Student: The target is a MerR family transcriptional regulator from Alphaproteobacteria.

Its sequence: MPEAFRIGELSRRSGRSIHTIRWYEAQGLMPGVTRDAGGRRVYASDHVIWLELVDRLRLTGMSVAEIRAYARHVREGRAGRPRLRDILAAHAAETGRRIEDLREAKSFIERKIRFYDDWITTGVRPAIPKRPKPRP

The starting minibinder: SKRKRLMKRYKKLMNSTSKEFDELYIKAEETNDKELLDKFDKFDDMFVKALILIQESDDMDEAEKALDKAEEYLDKNLPKEFVKK

Tutor: All structures and changes in binding here are predictions, not measurements.

Student: The first round swaps binder N to E at position 32 and K to N at position 34. What do the old residues touch?

Tutor: N32, in a loop, grazes target R6; K34 makes a backbone hydrogen bond with target R40, putting positive charges close together. The pair is predicted to improve binding and becomes the template. E32 has no lasting contact, while N34 keeps the bond, probably with less repulsion.

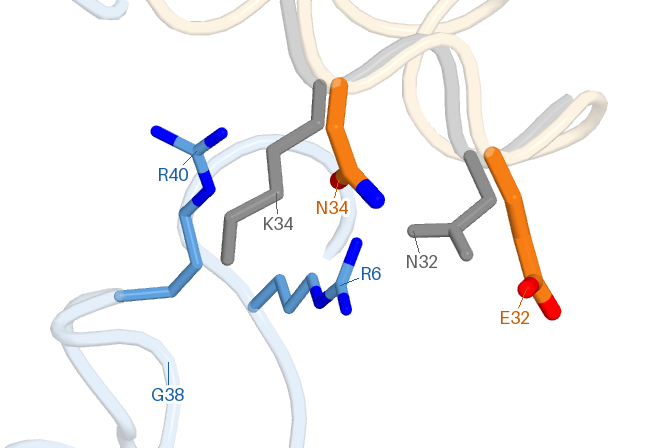
K to N at position 34 and N to E at position 32 near target R6 and R40, with old side chains gray, new ones orange and target residues blue. In every panel, a dashed line is a polar contact in that particular model; some don't hold up in repeat predictions, and the text doesn't count them.

Student: Next, D to E at position 22, L to F at position 78 and F to I at position 82?

Tutor: Only D22 engages the target, against S17 and I18, hydrogen-bonding to the latter's backbone. Predicted affinity falls sharply. E22 also reaches target H19's backbone, but binder F21 loses target I18, and other bonds break. The longer side chain may shift the fit, or the distant swaps may disturb the fold.

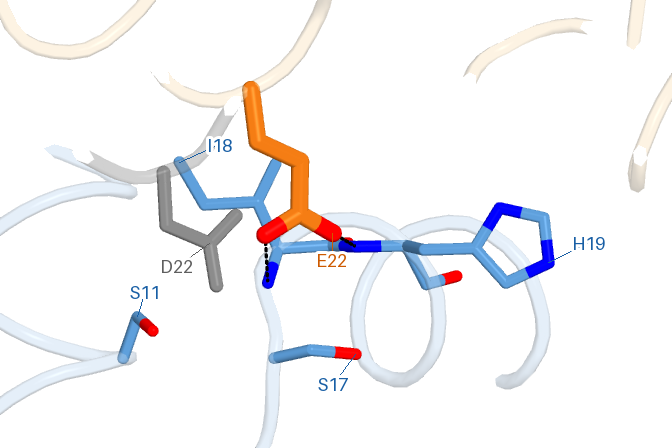
D to E at position 22, beside target S17, I18 and H19.

Student: What about Y to F at position 10 and D to G at position 45?

Tutor: Y10 hydrogen-bonds to target H19, and D45 forms a salt bridge with target R22. This is predicted to be severely damaging, and no reliable pose emerges. Glycine removes the charge and may loosen the helix.

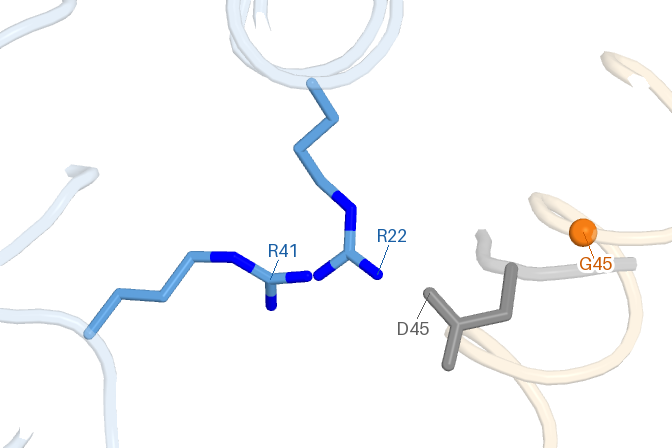
D to G at position 45, near target R22 and R41.

Student: And E to T at position 29 with L to I at position 51?

Tutor: E29 lies against target R6 and bonds to target G8's backbone; L51 rests on target W23. The swaps are predicted to diminish binding greatly, leaving the pose uncertain. Both new side chains branch near the backbone, which may suit these helices poorly.

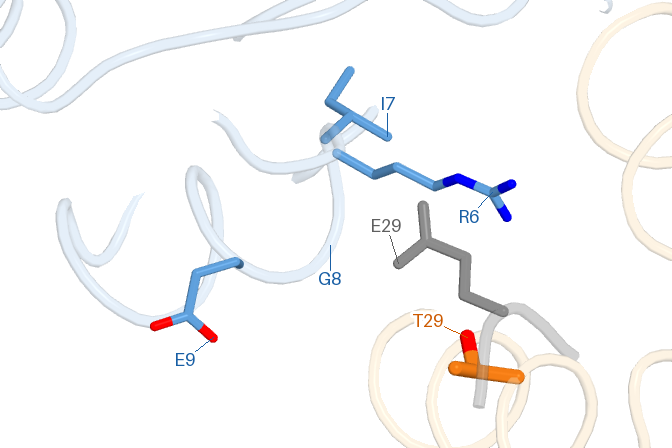
E to T at position 29, overlaid on the earlier pose near target R6 and G8.

Student: Y to F at position 10 again, now with D to S at position 44?

Tutor: Both hydrogen-bond to target H19, and D44 also pairs with target R22. This is predicted to be tolerated, without displacing the template. F10 lets go, S44 keeps only the hydrogen bond, and binder F21 and F43 settle against that histidine, perhaps compensating. That points to G45 as the earlier problem.

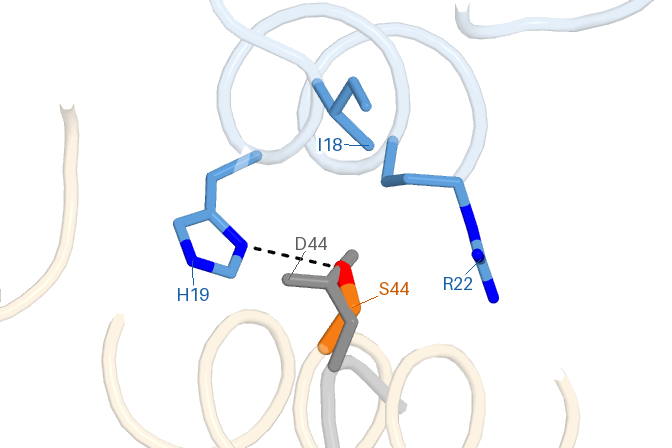
D to S at position 44, beside target H19 and R22.

Student: How about L to F at position 37, V to I at position 48 and I to Y at position 52?

Tutor: On the target, L37 touches R40, V48 touches H19, R22 and W23, and I52 touches W23. Predicted affinity plunges, with no trustworthy pose. Each replacement is larger, so crowding is plausible.

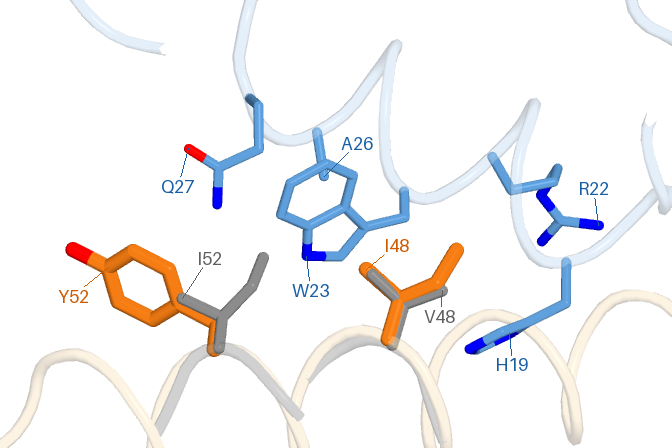
V to I at position 48 and I to Y at position 52, overlaid on the earlier pose near target R22 and W23.

Student: Then M to Y at position 14, L to K at position 51 and E to Q at position 56?

Tutor: M14 leans on target H19, L51 on target W23, and E56 hydrogen-bonds to target Q27. The trio is predicted to boost binding, giving a new template. All keep their partners, and Y14 adds packing and a hydrogen bond with target S17. That may help, though no swap is isolated.

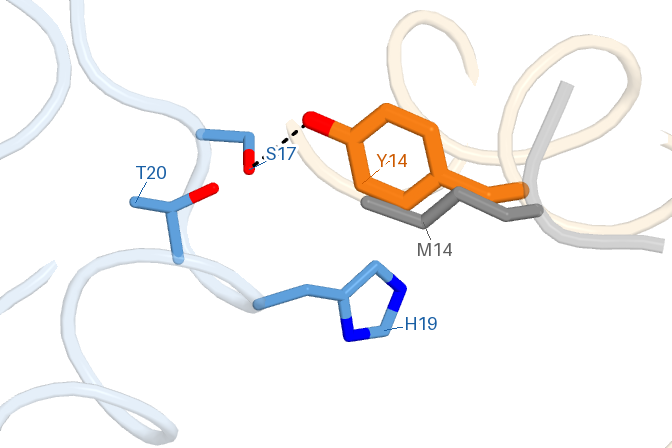
M to Y at position 14, beside target S17, H19 and T20.

Student: What of E to A at position 30, L to E at position 37 and Q to F at position 55?

Tutor: In this template E30 pairs with target R12, L37 lies along target R40, and Q55 touches and hydrogen-bonds to target W23. These are predicted to impair binding. E37 gains salt bridges to target R6 and R40, but A30 and F55 disengage and binder I52 leaves the tryptophan, losses that probably outweigh the gain.

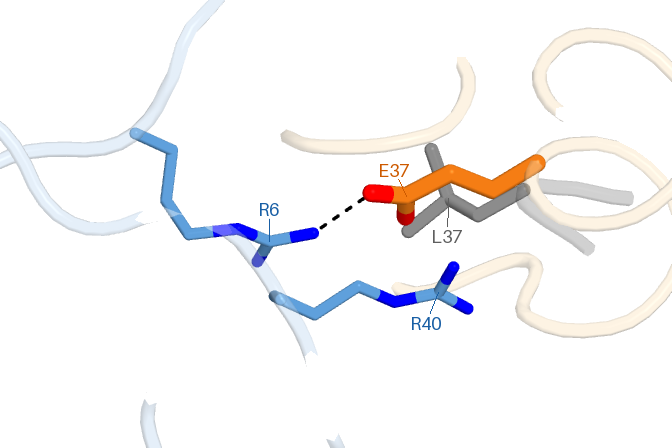
L to E at position 37, near target R6 and R40.

Student: S to L at position 18 and Y to V at position 25?

Tutor: Binder S18 just brushes target S17, while Y25 covers target I7 and I18. Predicted affinity falls. L18 holds nothing, and V25 reaches only target I18, suggesting that this hydrophobic patch needs a large side chain.

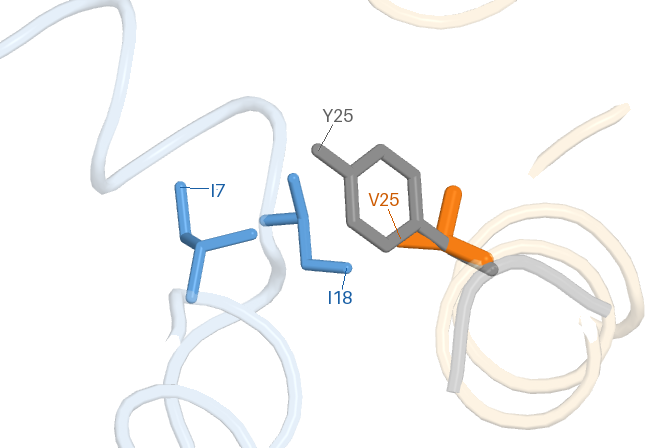
Y to V at position 25, facing target I7 and I18.

Student: Suppose we take N to R at position 34 and L to I at position 37.

Tutor: Both adjoin target R40, N34 now only lightly. The combination is predicted to be damaging. I37 still touches that arginine, but R34 brings positive charge beside it and binder D38 loses its salt bridge there. Repulsion is a likely cause.

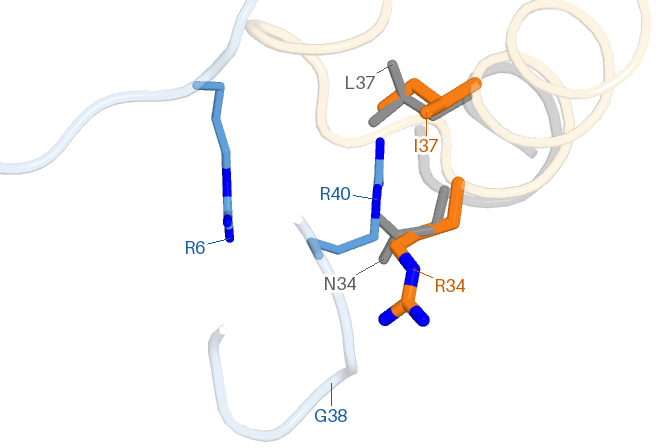
N to R at position 34 and L to I at position 37, around target R40.

Student: And D to T at position 44 with D to Y at position 75?

Tutor: D44 sits against target H19 and R22, with a hydrogen bond and a salt bridge respectively; D75 has no stable target contact. This is predicted to be advantageous and becomes the template. T44 keeps only the packing, and Y75 stays off the interface. Threonine's methyl group may fit well, but the contacts don't clearly explain the gain.

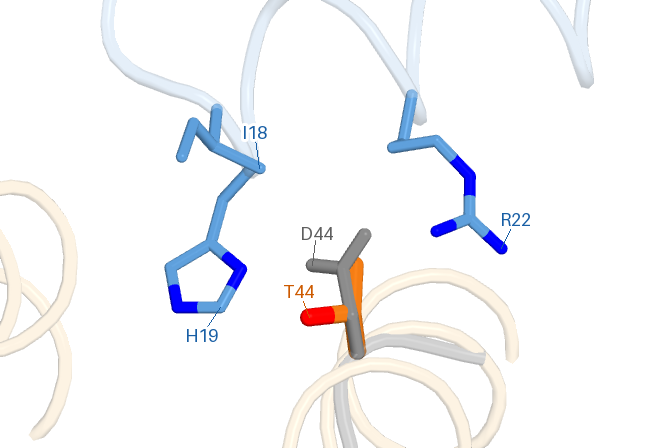
D to T at position 44, beside target H19 and R22.

Student: Now I to V at position 26, E to A at position 29 and L to H at position 37?

Tutor: I26 meets target G8, E29 target R6 and G8, and L37 target R40. Together they are predicted to diminish binding. Their packing survives, but A29 loses the hydrogen bond to target G8, and binder D22 loses its bond to target I18. The first helix probably sits less securely.

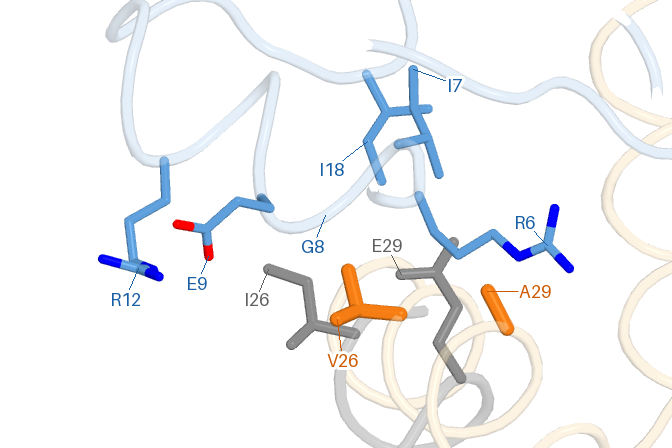
E to A at position 29 and I to V at position 26, near target R6 and G8.

Student: Y to L at position 14 and K to R at position 51?

Tutor: Y14 currently hydrogen-bonds to target S17 and T20 and touches target H19; K51 lies on target W23. Predicted affinity holds steady, and the template stays. L14 keeps the histidine, which binder Y10 now also engages, and R51 keeps the tryptophan. Y14's hydrogen bonds seem replaceable.

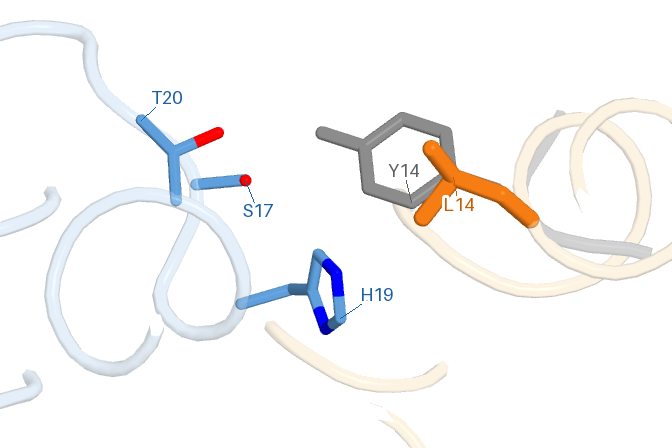
Y to L at position 14, near target S17, H19 and T20.

Student: What happens with L to K at position 37 and F to W at position 43?

Tutor: L37 rests against target R40, F43 against target H19. The pair is predicted to impair binding badly. W43 keeps its contact, but K37 hardly reaches the arginine, which loses its salt bridges to binder D38 and D41. The added positive charge probably disrupts that cluster.

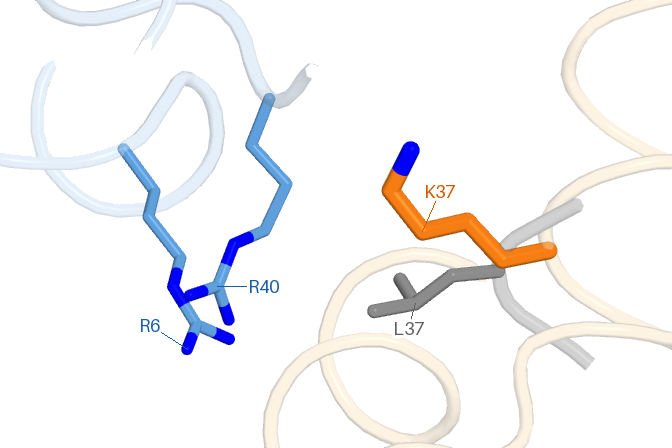
L to K at position 37, near target R6 and R40.

Student: And F to N at position 21, L to D at position 37 and F to Y at position 43?

Tutor: F21 spans target I18 and H19, while L37 and F43 sit as before. Predicted affinity drops steeply. D37 forms salt bridges with target R6 and R40, but N21 and Y43 lose contact. The new charge pairs apparently cannot replace hydrophobic packing.

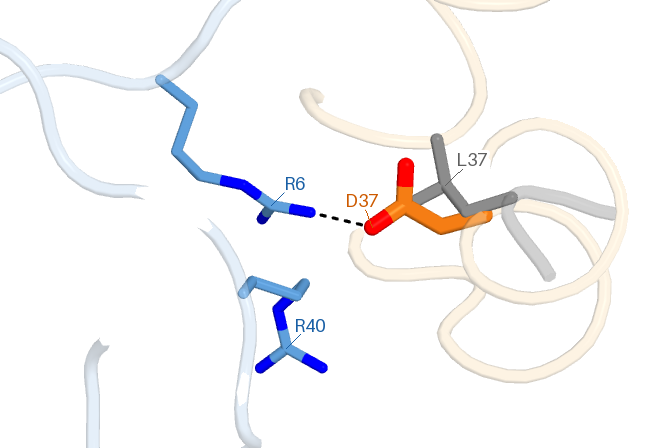
L to D at position 37, near target R6 and R40.

Student: E to N at position 32, reversing an earlier swap, plus D to K at position 68?

Tutor: E32 now forms a salt bridge with target R6; binder D68 is off the interface. Predicted binding hardly changes, so the template stands. N32 only skims the arginine, and K68 makes no contact. The bridge looks dispensable, hinting that N34 mattered more in the first round.

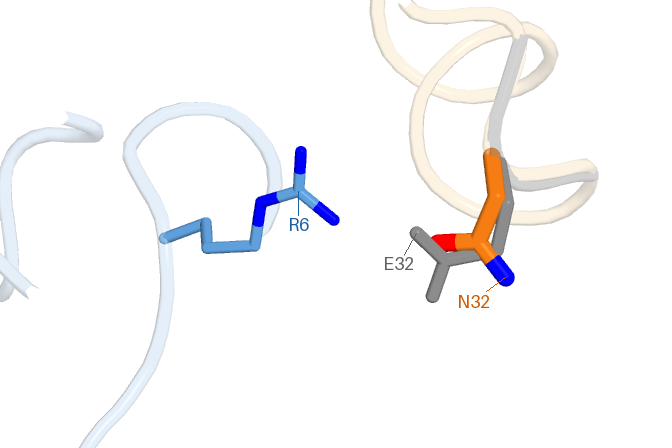
E to N at position 32, beside target R6.

Student: How about F to L at position 40 and F to Y at position 43?

Tutor: Binder F40 has no persistent target contact, and F43 touches target H19. The swaps are predicted to be tolerated, with the template unchanged. L40 stays clear and Y43 keeps the histidine, so the earlier loss involving Y43 more likely came from N21 or D37.

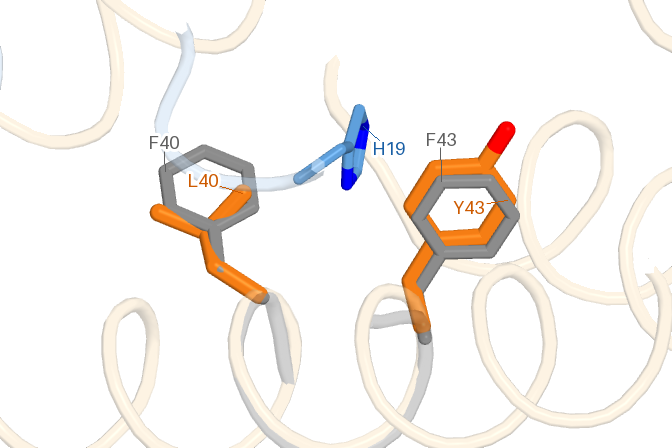
F to Y at position 43 and F to L at position 40, near target H19.

Student: E to Q at position 29 and Q to K at position 56?

Tutor: E29 contacts target R6 and G8, and Q56 hydrogen-bonds to target Q27. This is predicted to be damaging. Those contacts persist, but Q29 gives up a negative charge beside target R6, and K56 puts a positive one near target R68. Either could explain it.

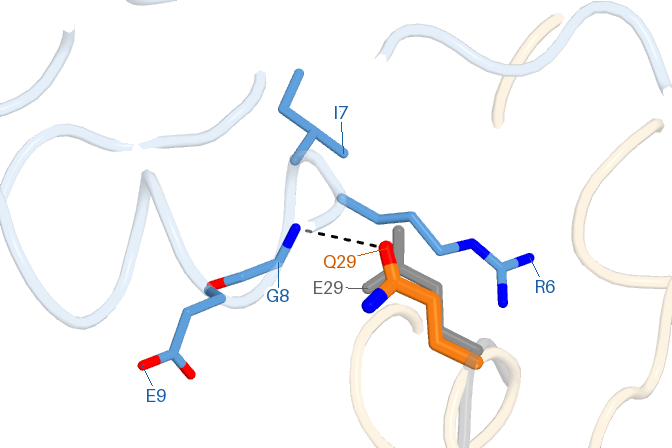
E to Q at position 29, near target R6 and G8.

Student: Which design comes out best overall?

Tutor: The template carrying Y14, E32, N34, T44, K51, Q56 and Y75. It is predicted to bind far better than the start, with a confidently modelled interface.

Its sequence: SKRKRLMKRYKKLYNSTSKEFDELYIKAEETEDNELLDKFDKFTDMFVKAKILIQQSDDMDEAEKALDKAEEYLYKNLPKEFVKK

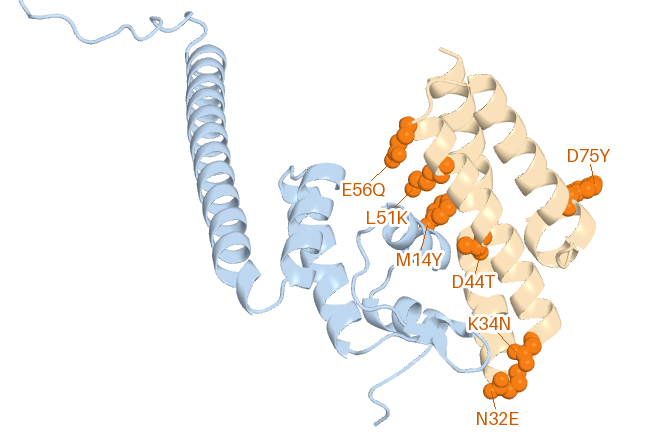
The whole final complex, with the target pale blue, the binder pale orange and side chains differing from the start as orange spheres.

Student: So what does this target want from a binder?

Tutor: The predictions favor large hydrophobic side chains at binder positions 21 and 25 over target I7, I18 and H19, with an aromatic at 43 and tyrosine or leucine at 14 beside that histidine. They favor D22 and E29 bonding to the target's backbone, and acidic D38, D41 and D45 facing target R22 and R40, though position 44 can be a small, uncharged threonine. Around target W23 they favor V48, I52, Q55 and a long side chain at 51.

They also favor keeping L37, since every variant replacing it fares worse, although always alongside other swaps. With the same caution, they argue against positive charge near target R40, glycine at 45, extra bulk at 48 and 52, and trading hydrophobic packing for salt bridges.